Student: The starting design is a 93-residue minibinder: SKKKQKKIIEKALKRVEKRQKKIDKLSKEIDKAKDDKEKREKAKKMMELLNDQAKDFQKIIFNEDLSGESLARVENLYKDMLKSMIKADNILN

Its target is the citrate lyase acyl carrier protein of Enterobacterales: MAGTLESSDVMIRIGPSSEPGIRLELESLVKQQFGAAIEQVVRETLAKLGVERALVSVDDKGALECILRARVQAAALRAAEQTEIQWSAL

Predicted structure:
């Protein structure tokens, strides 16, 4: 894998959940130090997009917050098959 | 230093616009590629550029109270970034 820690990727998968709420599974190279912050970004981003029910899998290799946020947004829009995006939801 | 911030933001916007052209070129090359290995390699390169886009958008959004035409420009570029990420994700995931 090419890149530095600051340019490291994150893999996001979002799918339907049979239960209410966001069911988040987090793996991260920096989980002990930054796991809570990563979870907060994921939950806040999804809440702003109006996603209230989903199974979410995050495999983080040390992604910057701005990258994580954009990837969550893209994954949510992909899962919803949505191409119309309101700036206020981002 | 309001003038200095506007210059930083304009430089970041120019980088984003230039980089989006490179991303769009890769997107077209993916459409023409016949080999899944080539598609995946180009999608990985595209994702690296998209990470750089996100970094520049952080600078733009953090440092500017956007309105009017500037806001529309940023919104469209950000939406383009997300659409490109979705395309790369469809290939890589």
């Amino acid at each position: 894998m090419a890149g530095t820690l600051e340019s490291s990727d994150v893999m996001i998968r979002i799918g339907p959940s049979s239960e209410p709420g966001i069911r988040l599974e987090l793996e991260s190279l920096v989980k002990q130090q930054f796991g809570a912050a990563i979870e907060q970004v994921v939950r806040e981003t999804l809440a702003k997009l109006g996603v209230e029910r989903a199974l979410v899998s995050v495999d983080d290799k040390g992604a910057l917050e701005c990258i994580l946020r954009a990837r969550v947004q893209a994954a949510a829009l992909r899962a919803a098959e949505q191409t119309e995006i309101q700036w206020s939801a981002l | 230093s309001k003038k200095k911030q506007k210059k930083i933001i304009e430089k970041a916007l120019k980088r984003v616009e230039k980089r989006q052209k490179k991303i769009d070129k890769l997107s077209k090359e993916i459409d023409k590629a016949k080999d899944d290995k080539e598609k995946r390699e180009k999608a990985k390169k595209m994702m690296e550029l998209l990470n750089d886009q996100a970094k520049d958008f952080q600078k733009i959004i953090f440092n500017e109270d956007l309105s009017g035409e500037s806001l529309a420009r940023v919104e469209n570029l950000y939406k383009d970034m997300l659409k490109s990420m979705i395309k790369a994700d469809n290939i890589l995931n």

How does the binder sit?

Tutor: Its helix 2 lies against target Leu64, Cys66, Ile67 and Arg71. Helix 3 covers the target's helical surface from Ala70 to Arg78, along with Ile85, Trp87 and Leu90. All structures and binding effects here are computed, not measured, and may be mistaken.

Student: Each step changes the template, the best design so far. First come Gln58Arg, Leu71Val and Glu75Gln. The glutamine touches target Cys66, the other two target Trp87. How does binding compare?

Tutor: It is predicted to be much worse. Binder Arg58 and Gln75 keep their partners, Val71 loses its contact, and Asp89 gains a salt bridge to target Arg78. These contacts don't explain so large a drop.

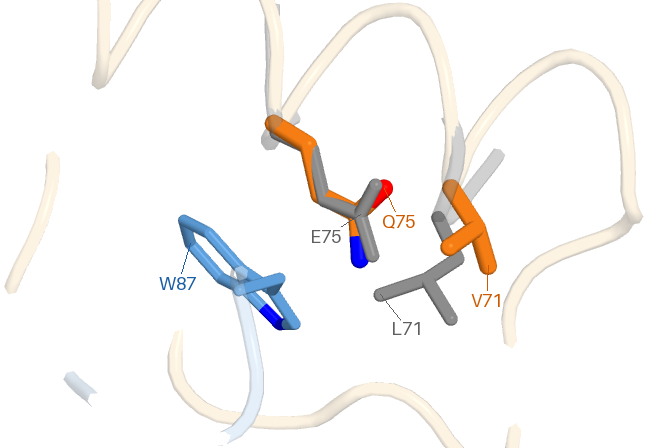
Glu75Gln and Leu71Val are shown with target Trp87, old side chains in gray, new ones in orange and target residues in blue. Only one of the repeated predictions is pictured each time, with dashes for its possible hydrogen bonds; the text goes by what most predictions agree on, which may be fewer bonds.

Student: Binder Tyr78 hydrogen-bonds to target Gln73, and binder Lys79 to the backbone of target Ile85. Are Tyr78Phe and Lys79Tyr likely to hurt?

Tutor: Yes, badly, according to the prediction. The binder has no reliable placement. Removing the hydroxyl and the amine may cost both hydrogen bonds.

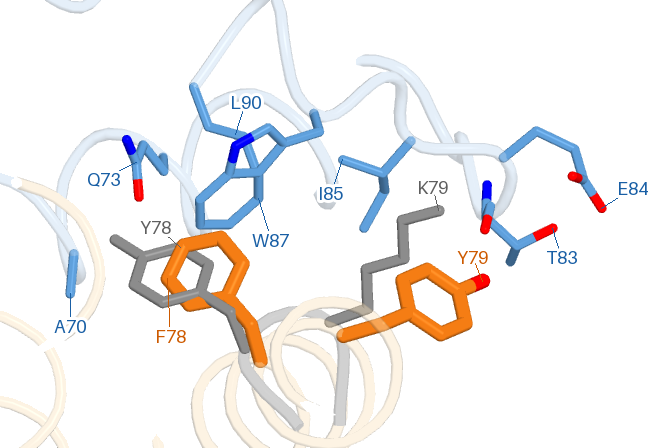
Tyr78Phe and Lys79Tyr are overlaid on the template's pose near target Gln73, Ile85 and Trp87.

Student: Binder Met47 touches target Arg71, Met85 covers target Ala70, Arg71 and Ala74, and Asn93 meets target Met11. How would you classify Met47Trp, Met85Val and Asn93Tyr?

Tutor: Strongly detrimental to predicted affinity. The new contacts are uncertain, but flexible methionines may fit where a large ring or short branch cannot.

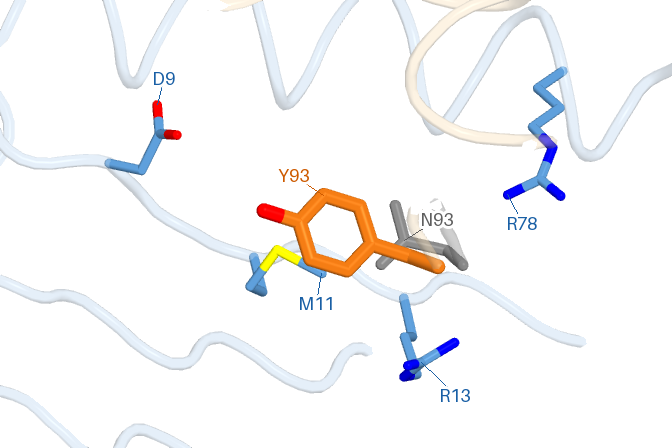
Asn93Tyr is overlaid on the template's pose near target Met11 and Arg13.

Student: Binder Lys55 rests against target Leu64, while Met81 only grazes target Ala70. What do Lys55Ile and Met81Phe do?

Tutor: They leave modelled binding about the same, so the template stays. Ile55 still meets target Leu64. Phe81 settles against target Ala70 as binder Leu82 loses that contact, and binder Asn90 adds packing with target Arg78. Gains and losses may cancel.

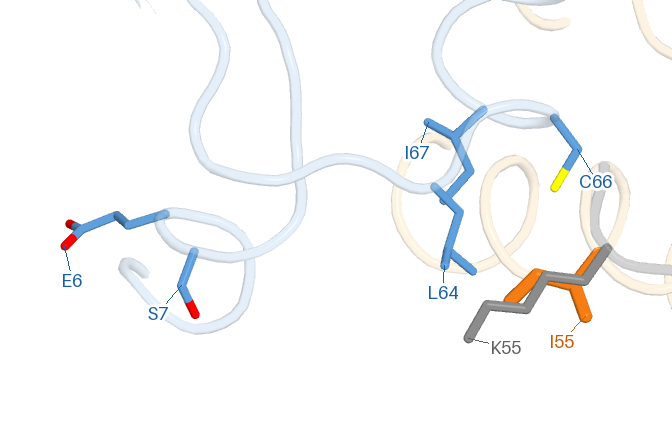
Lys55Ile appears with target Leu64, Cys66 and Ile67.

Student: Binder Ala54 sits against target Cys66 and Ile67, Lys83 brushes target Thr83, and Asn93 meets target Met11. What are Ala54Glu, Lys83Phe and Asn93Asp likely to do?

Tutor: Sharply diminish predicted binding. No dependable complex emerges. Forcing a charged glutamate into alanine's small, nonpolar site is one possible cause.

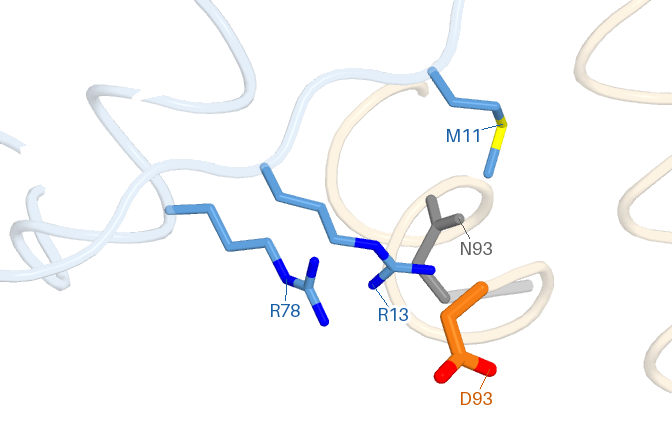
Asn93Asp is overlaid on the template's pose near target Met11, Arg13 and Arg78.

Student: In helix 3, Leu82 contacts target Ala70, Gln73, Ile85 and Leu90, and Ile86 contacts target Ala74 and Arg78. How would Leu82Val and Ile86Met change the interaction?

Tutor: They are expected to weaken it greatly. The binder's position becomes unclear. Valine may be too short to span leucine's patch, though the methionine could also matter.

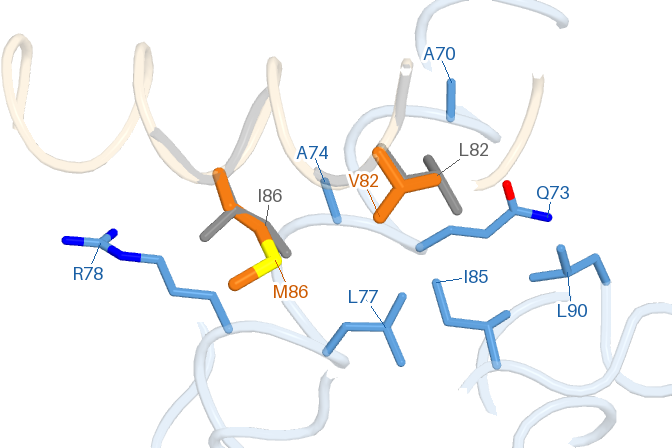
Leu82Val and Ile86Met are overlaid on the template's pose near target Ala70, Ala74 and Arg78.

Student: Leu82Phe replaces that same leucine, and Ala54Val the alanine on target Cys66 and Ile67. How does this pair compare with the template?

Tutor: It binds far worse in the prediction, with no trustworthy arrangement. Both changes add bulk where the fit is probably already snug.

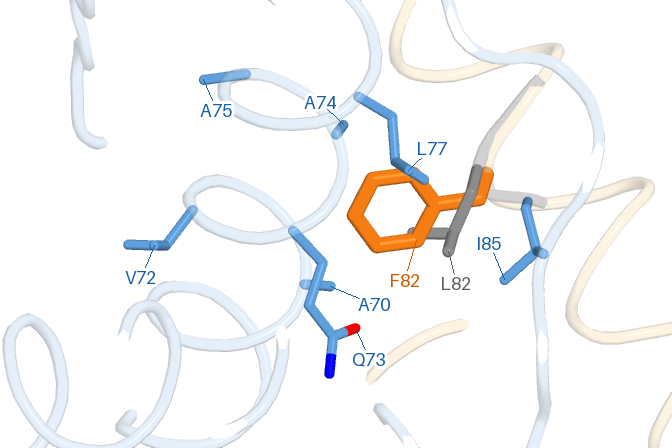
Leu82Phe is overlaid on the template's pose near target Ala70, Gln73 and Ile85.

Student: Binder Leu71 and Glu75 touch target Trp87, and Lys83 skims target Thr83. Would Leu71Ile, Glu75Lys and Lys83Asp hurt?

Tutor: Yes, the computed loss is large. With the docking unresolved, the contacts offer no explanation.

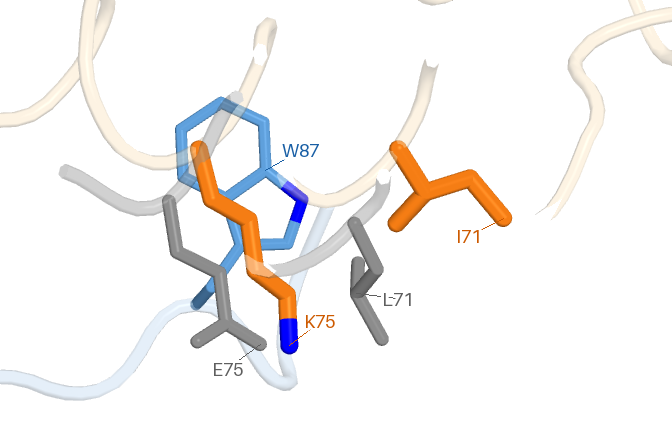
Glu75Lys and Leu71Ile appear with target Trp87.

Student: Glu48, in binder helix 2, has no lasting target contact, while Leu71 leans on target Trp87. Is Glu48Lys with Leu71Gly enhancing, neutral or detrimental?

Tutor: Enhancing, by prediction, and both changes enter the template. Neither new residue holds the target steadily, but binder Lys83 now reaches target Ile85. A subtle repositioning or longer-range charge effect might contribute; neither change can take sole credit.

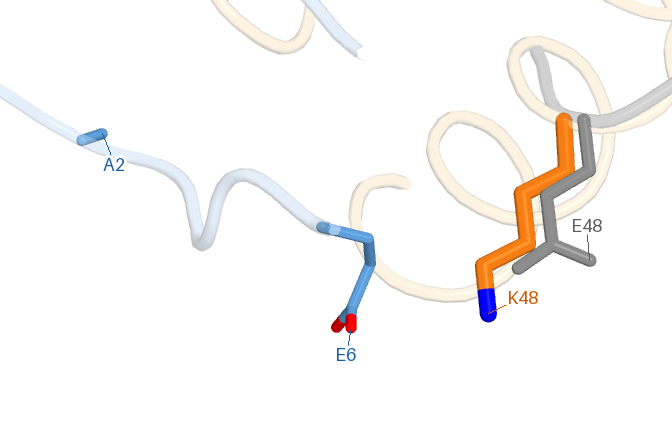
Glu48Lys appears with target Ala2 and Glu6.

Student: In this template, Asn93 touches target Met11 and has a backbone hydrogen bond with target Arg13. Met47 meets target Arg71, and Gln58 target Cys66. What do Met47Gln, Gln58Val and Asn93Gln do?

Tutor: They severely impair modelled binding. Gln47 makes a backbone hydrogen bond with target Arg71 and Val58 stays on target Cys66, but Gln93 merely grazes target Ile12 and Arg78. The lost contacts may outweigh the new bond.

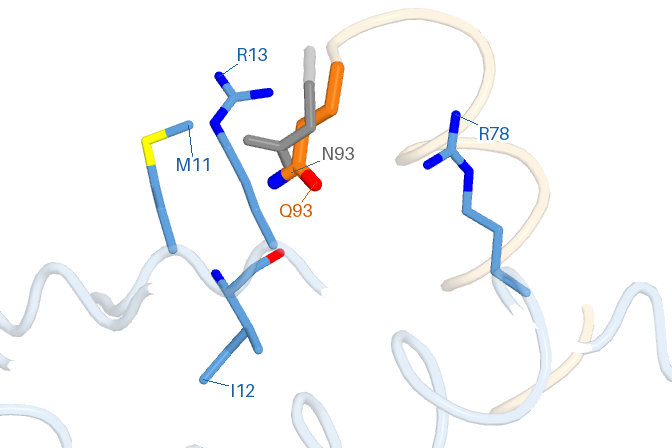
Asn93Gln appears with target Met11, Ile12, Arg13 and Arg78.

Student: Binder Asn51 hydrogen-bonds to target Asp9 and Arg71, Lys83 touches target Ile85, and Asn93 is as before. What are Asn51Ser, Lys83Glu and Asn93Gln likely to do?

Tutor: Greatly diminish expected binding. No convincing placement appears. Among other possibilities, serine may be too short to make asparagine's bonds.

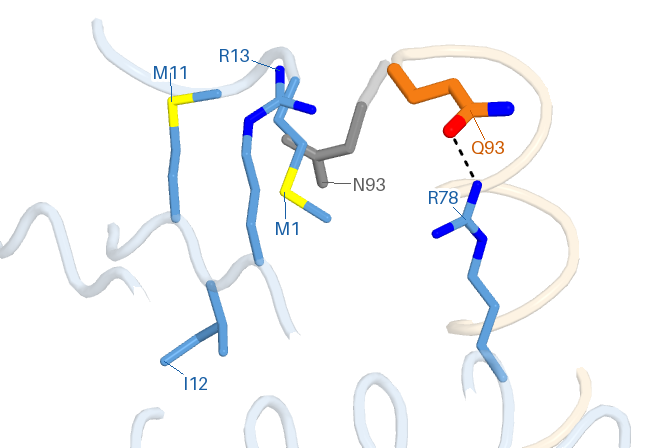
Asn93Gln is drawn with target Met1, Met11, Arg13 and Arg78.

Student: Binder Ala54 lies on target Cys66 and Ile67, and Asn90 hydrogen-bonds to target Arg78. How would Ala54Trp and Asn90Gln change the interaction?

Tutor: They would weaken it considerably, the prediction says, leaving the geometry in doubt. Glutamate, valine and tryptophan at binder position 54 all accompany large losses, suggesting little room, though none is tested alone.

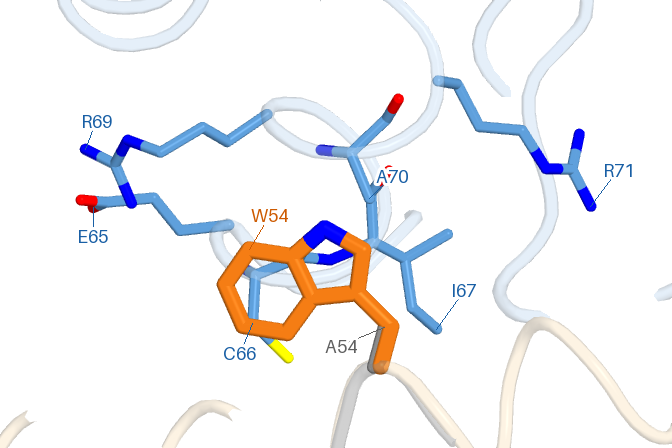
Ala54Trp is overlaid on the template's pose near target Cys66, Ile67 and Ala70.

Student: Met47Lys, Asn90Asp and Asn93Gln replace the partners of target Arg71, Arg78, and Met11 with Arg13, respectively. How does binding compare?

Tutor: It is predicted to be far worse. Salt bridges form from binder Lys47, Asp89 and Asp90 to target Asp9, Arg71 and Arg78, in that order. However, Lys47 sits near the positive target Arg71, and Gln93 makes only glancing contact. Binder Lys79 loses its hydrogen bond, and Leu82 and Lys83 part from target Leu90 and Ile85. Repulsion and loosened packing plausibly outweigh the bridges.

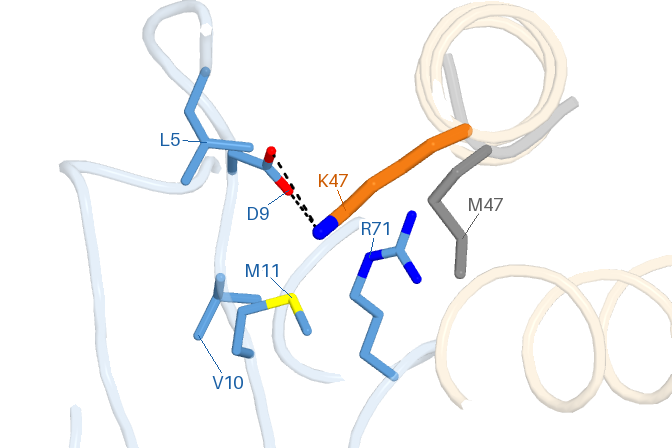
Met47Lys appears with target Asp9 and Arg71.

Student: Binder Lys48 has no regular partner, while Tyr78 bonds to target Gln73 and nestles against target Trp87 and Leu90. Are Lys48Asp and Tyr78Leu likely to hurt?

Tutor: Yes, a large loss is predicted, with no clear bound arrangement. Leucine lacks tyrosine's ring and hydroxyl, a plausible cause, although the charge reversal could contribute.

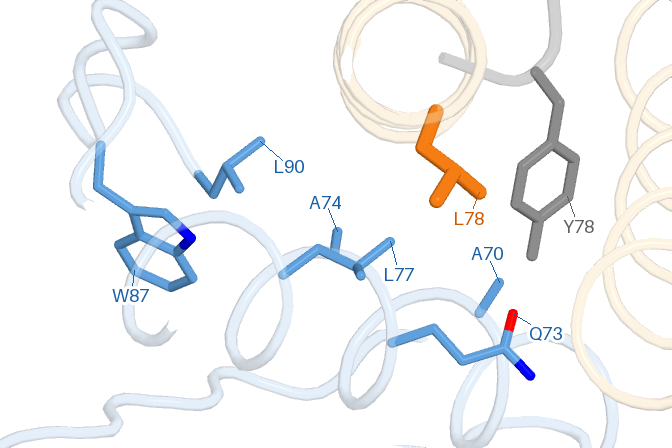
Tyr78Leu appears with target Gln73, Trp87 and Leu90.

Student: Binder Lys55 touches target Leu64, Lys79 bonds to the backbone of target Ile85, and Asp89 lies against target Arg78. How would you classify Lys55Trp, Lys79Leu and Asp89Lys?

Tutor: Highly detrimental to computed affinity. The new contacts can't be trusted, but leucine's side chain cannot donate that bond, and Lys89 may repel target Arg78.

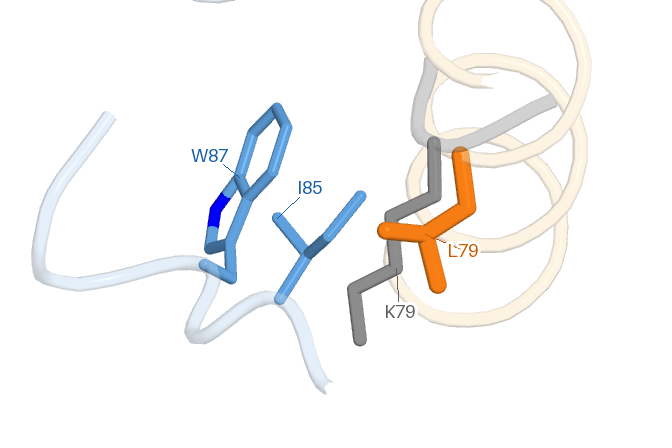
Lys79Leu is overlaid on the template's pose near target Ile85 and Trp87.

Student: Binder Gln58 meets target Cys66, and Met85 spans target Ala70, Arg71 and Ala74. What do Gln58Phe and Met85Ile do?

Tutor: They greatly impair predicted binding, and the binder finds no definite seat. Isoleucine, like the earlier valine, branches near the backbone and may fit poorly against this helix. The phenylalanine could also interfere.

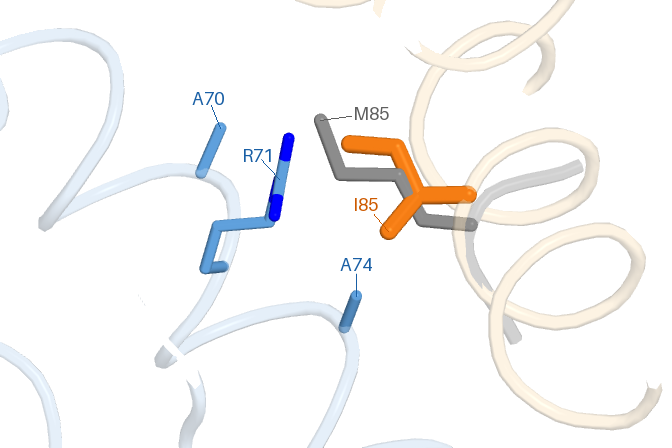
Met85Ile appears with target Ala70, Arg71 and Ala74.

Student: Binder Lys45 has no persistent contact, Lys55 touches target Leu64, and Glu75 both touches and hydrogen-bonds to target Trp87. How would Lys45Glu, Lys55Val and Glu75Lys change the interaction?

Tutor: They are predicted to strengthen it, and all three join the template. Glu45 has no steady partner, Val55 meets target Ile67, and binder Lys75 and the loop residue Leu66 lie against target Trp87. Nonpolar packing may help, but the step with Lys55Ile is neutral and the earlier one with Glu75Lys fares badly, so the combination may matter.

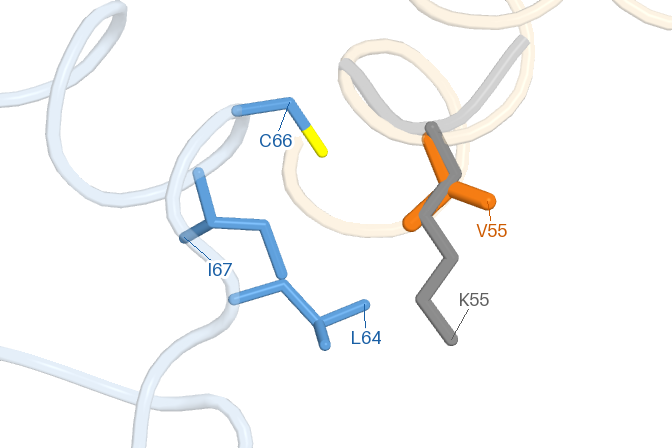
Lys55Val appears with target Leu64, Cys66 and Ile67.

Student: Which design is best overall?

Tutor: The one carrying Lys45Glu, Glu48Lys, Lys55Val, Leu71Gly and Glu75Lys. It has a confidently modelled interface and is predicted to bind far better than the start: SKKKQKKIIEKALKRVEKRQKKIDKLSKEIDKAKDDKEKREKAKEMMKLLNDQAVDFQKIIFNEDLSGESGARVKNLYKDMLKSMIKADNILN

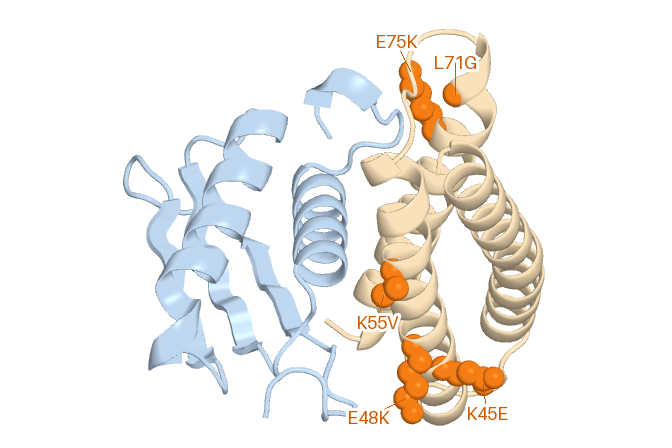
The final complex shows the target in pale blue and the binder in pale orange, with side chains that differ from the start as orange spheres.

Student: What does this target want from a binder?

Tutor: The changes come in groups, so individual preferences are inferences. The predictions favor a nonpolar core of binder Leu82, Met85 and Ile86 along the target helix bearing Ala70 and Ala74. Beside it, they favor a small Ala54 and accept a nonpolar Val55 against target Ile67, while binder Leu66 and Lys75 flank target Trp87.

Around that core, they favor hydrogen-bonding side chains: Asn51 for target Arg71, Tyr78 for target Gln73, Lys79 for the backbone of target Ile85, and Asn90 for target Arg78. Keeping binder Met47, Gln58 and Asn93 also looks safer, although Asn93 is not among the final design's steady contacts.

They disfavor bulk at binder position 54, resizing Leu82, branching near the backbone at position 85, and positive charges beside target Arg71 or Arg78. Extra salt bridges appear a poor trade for established packing and hydrogen bonds.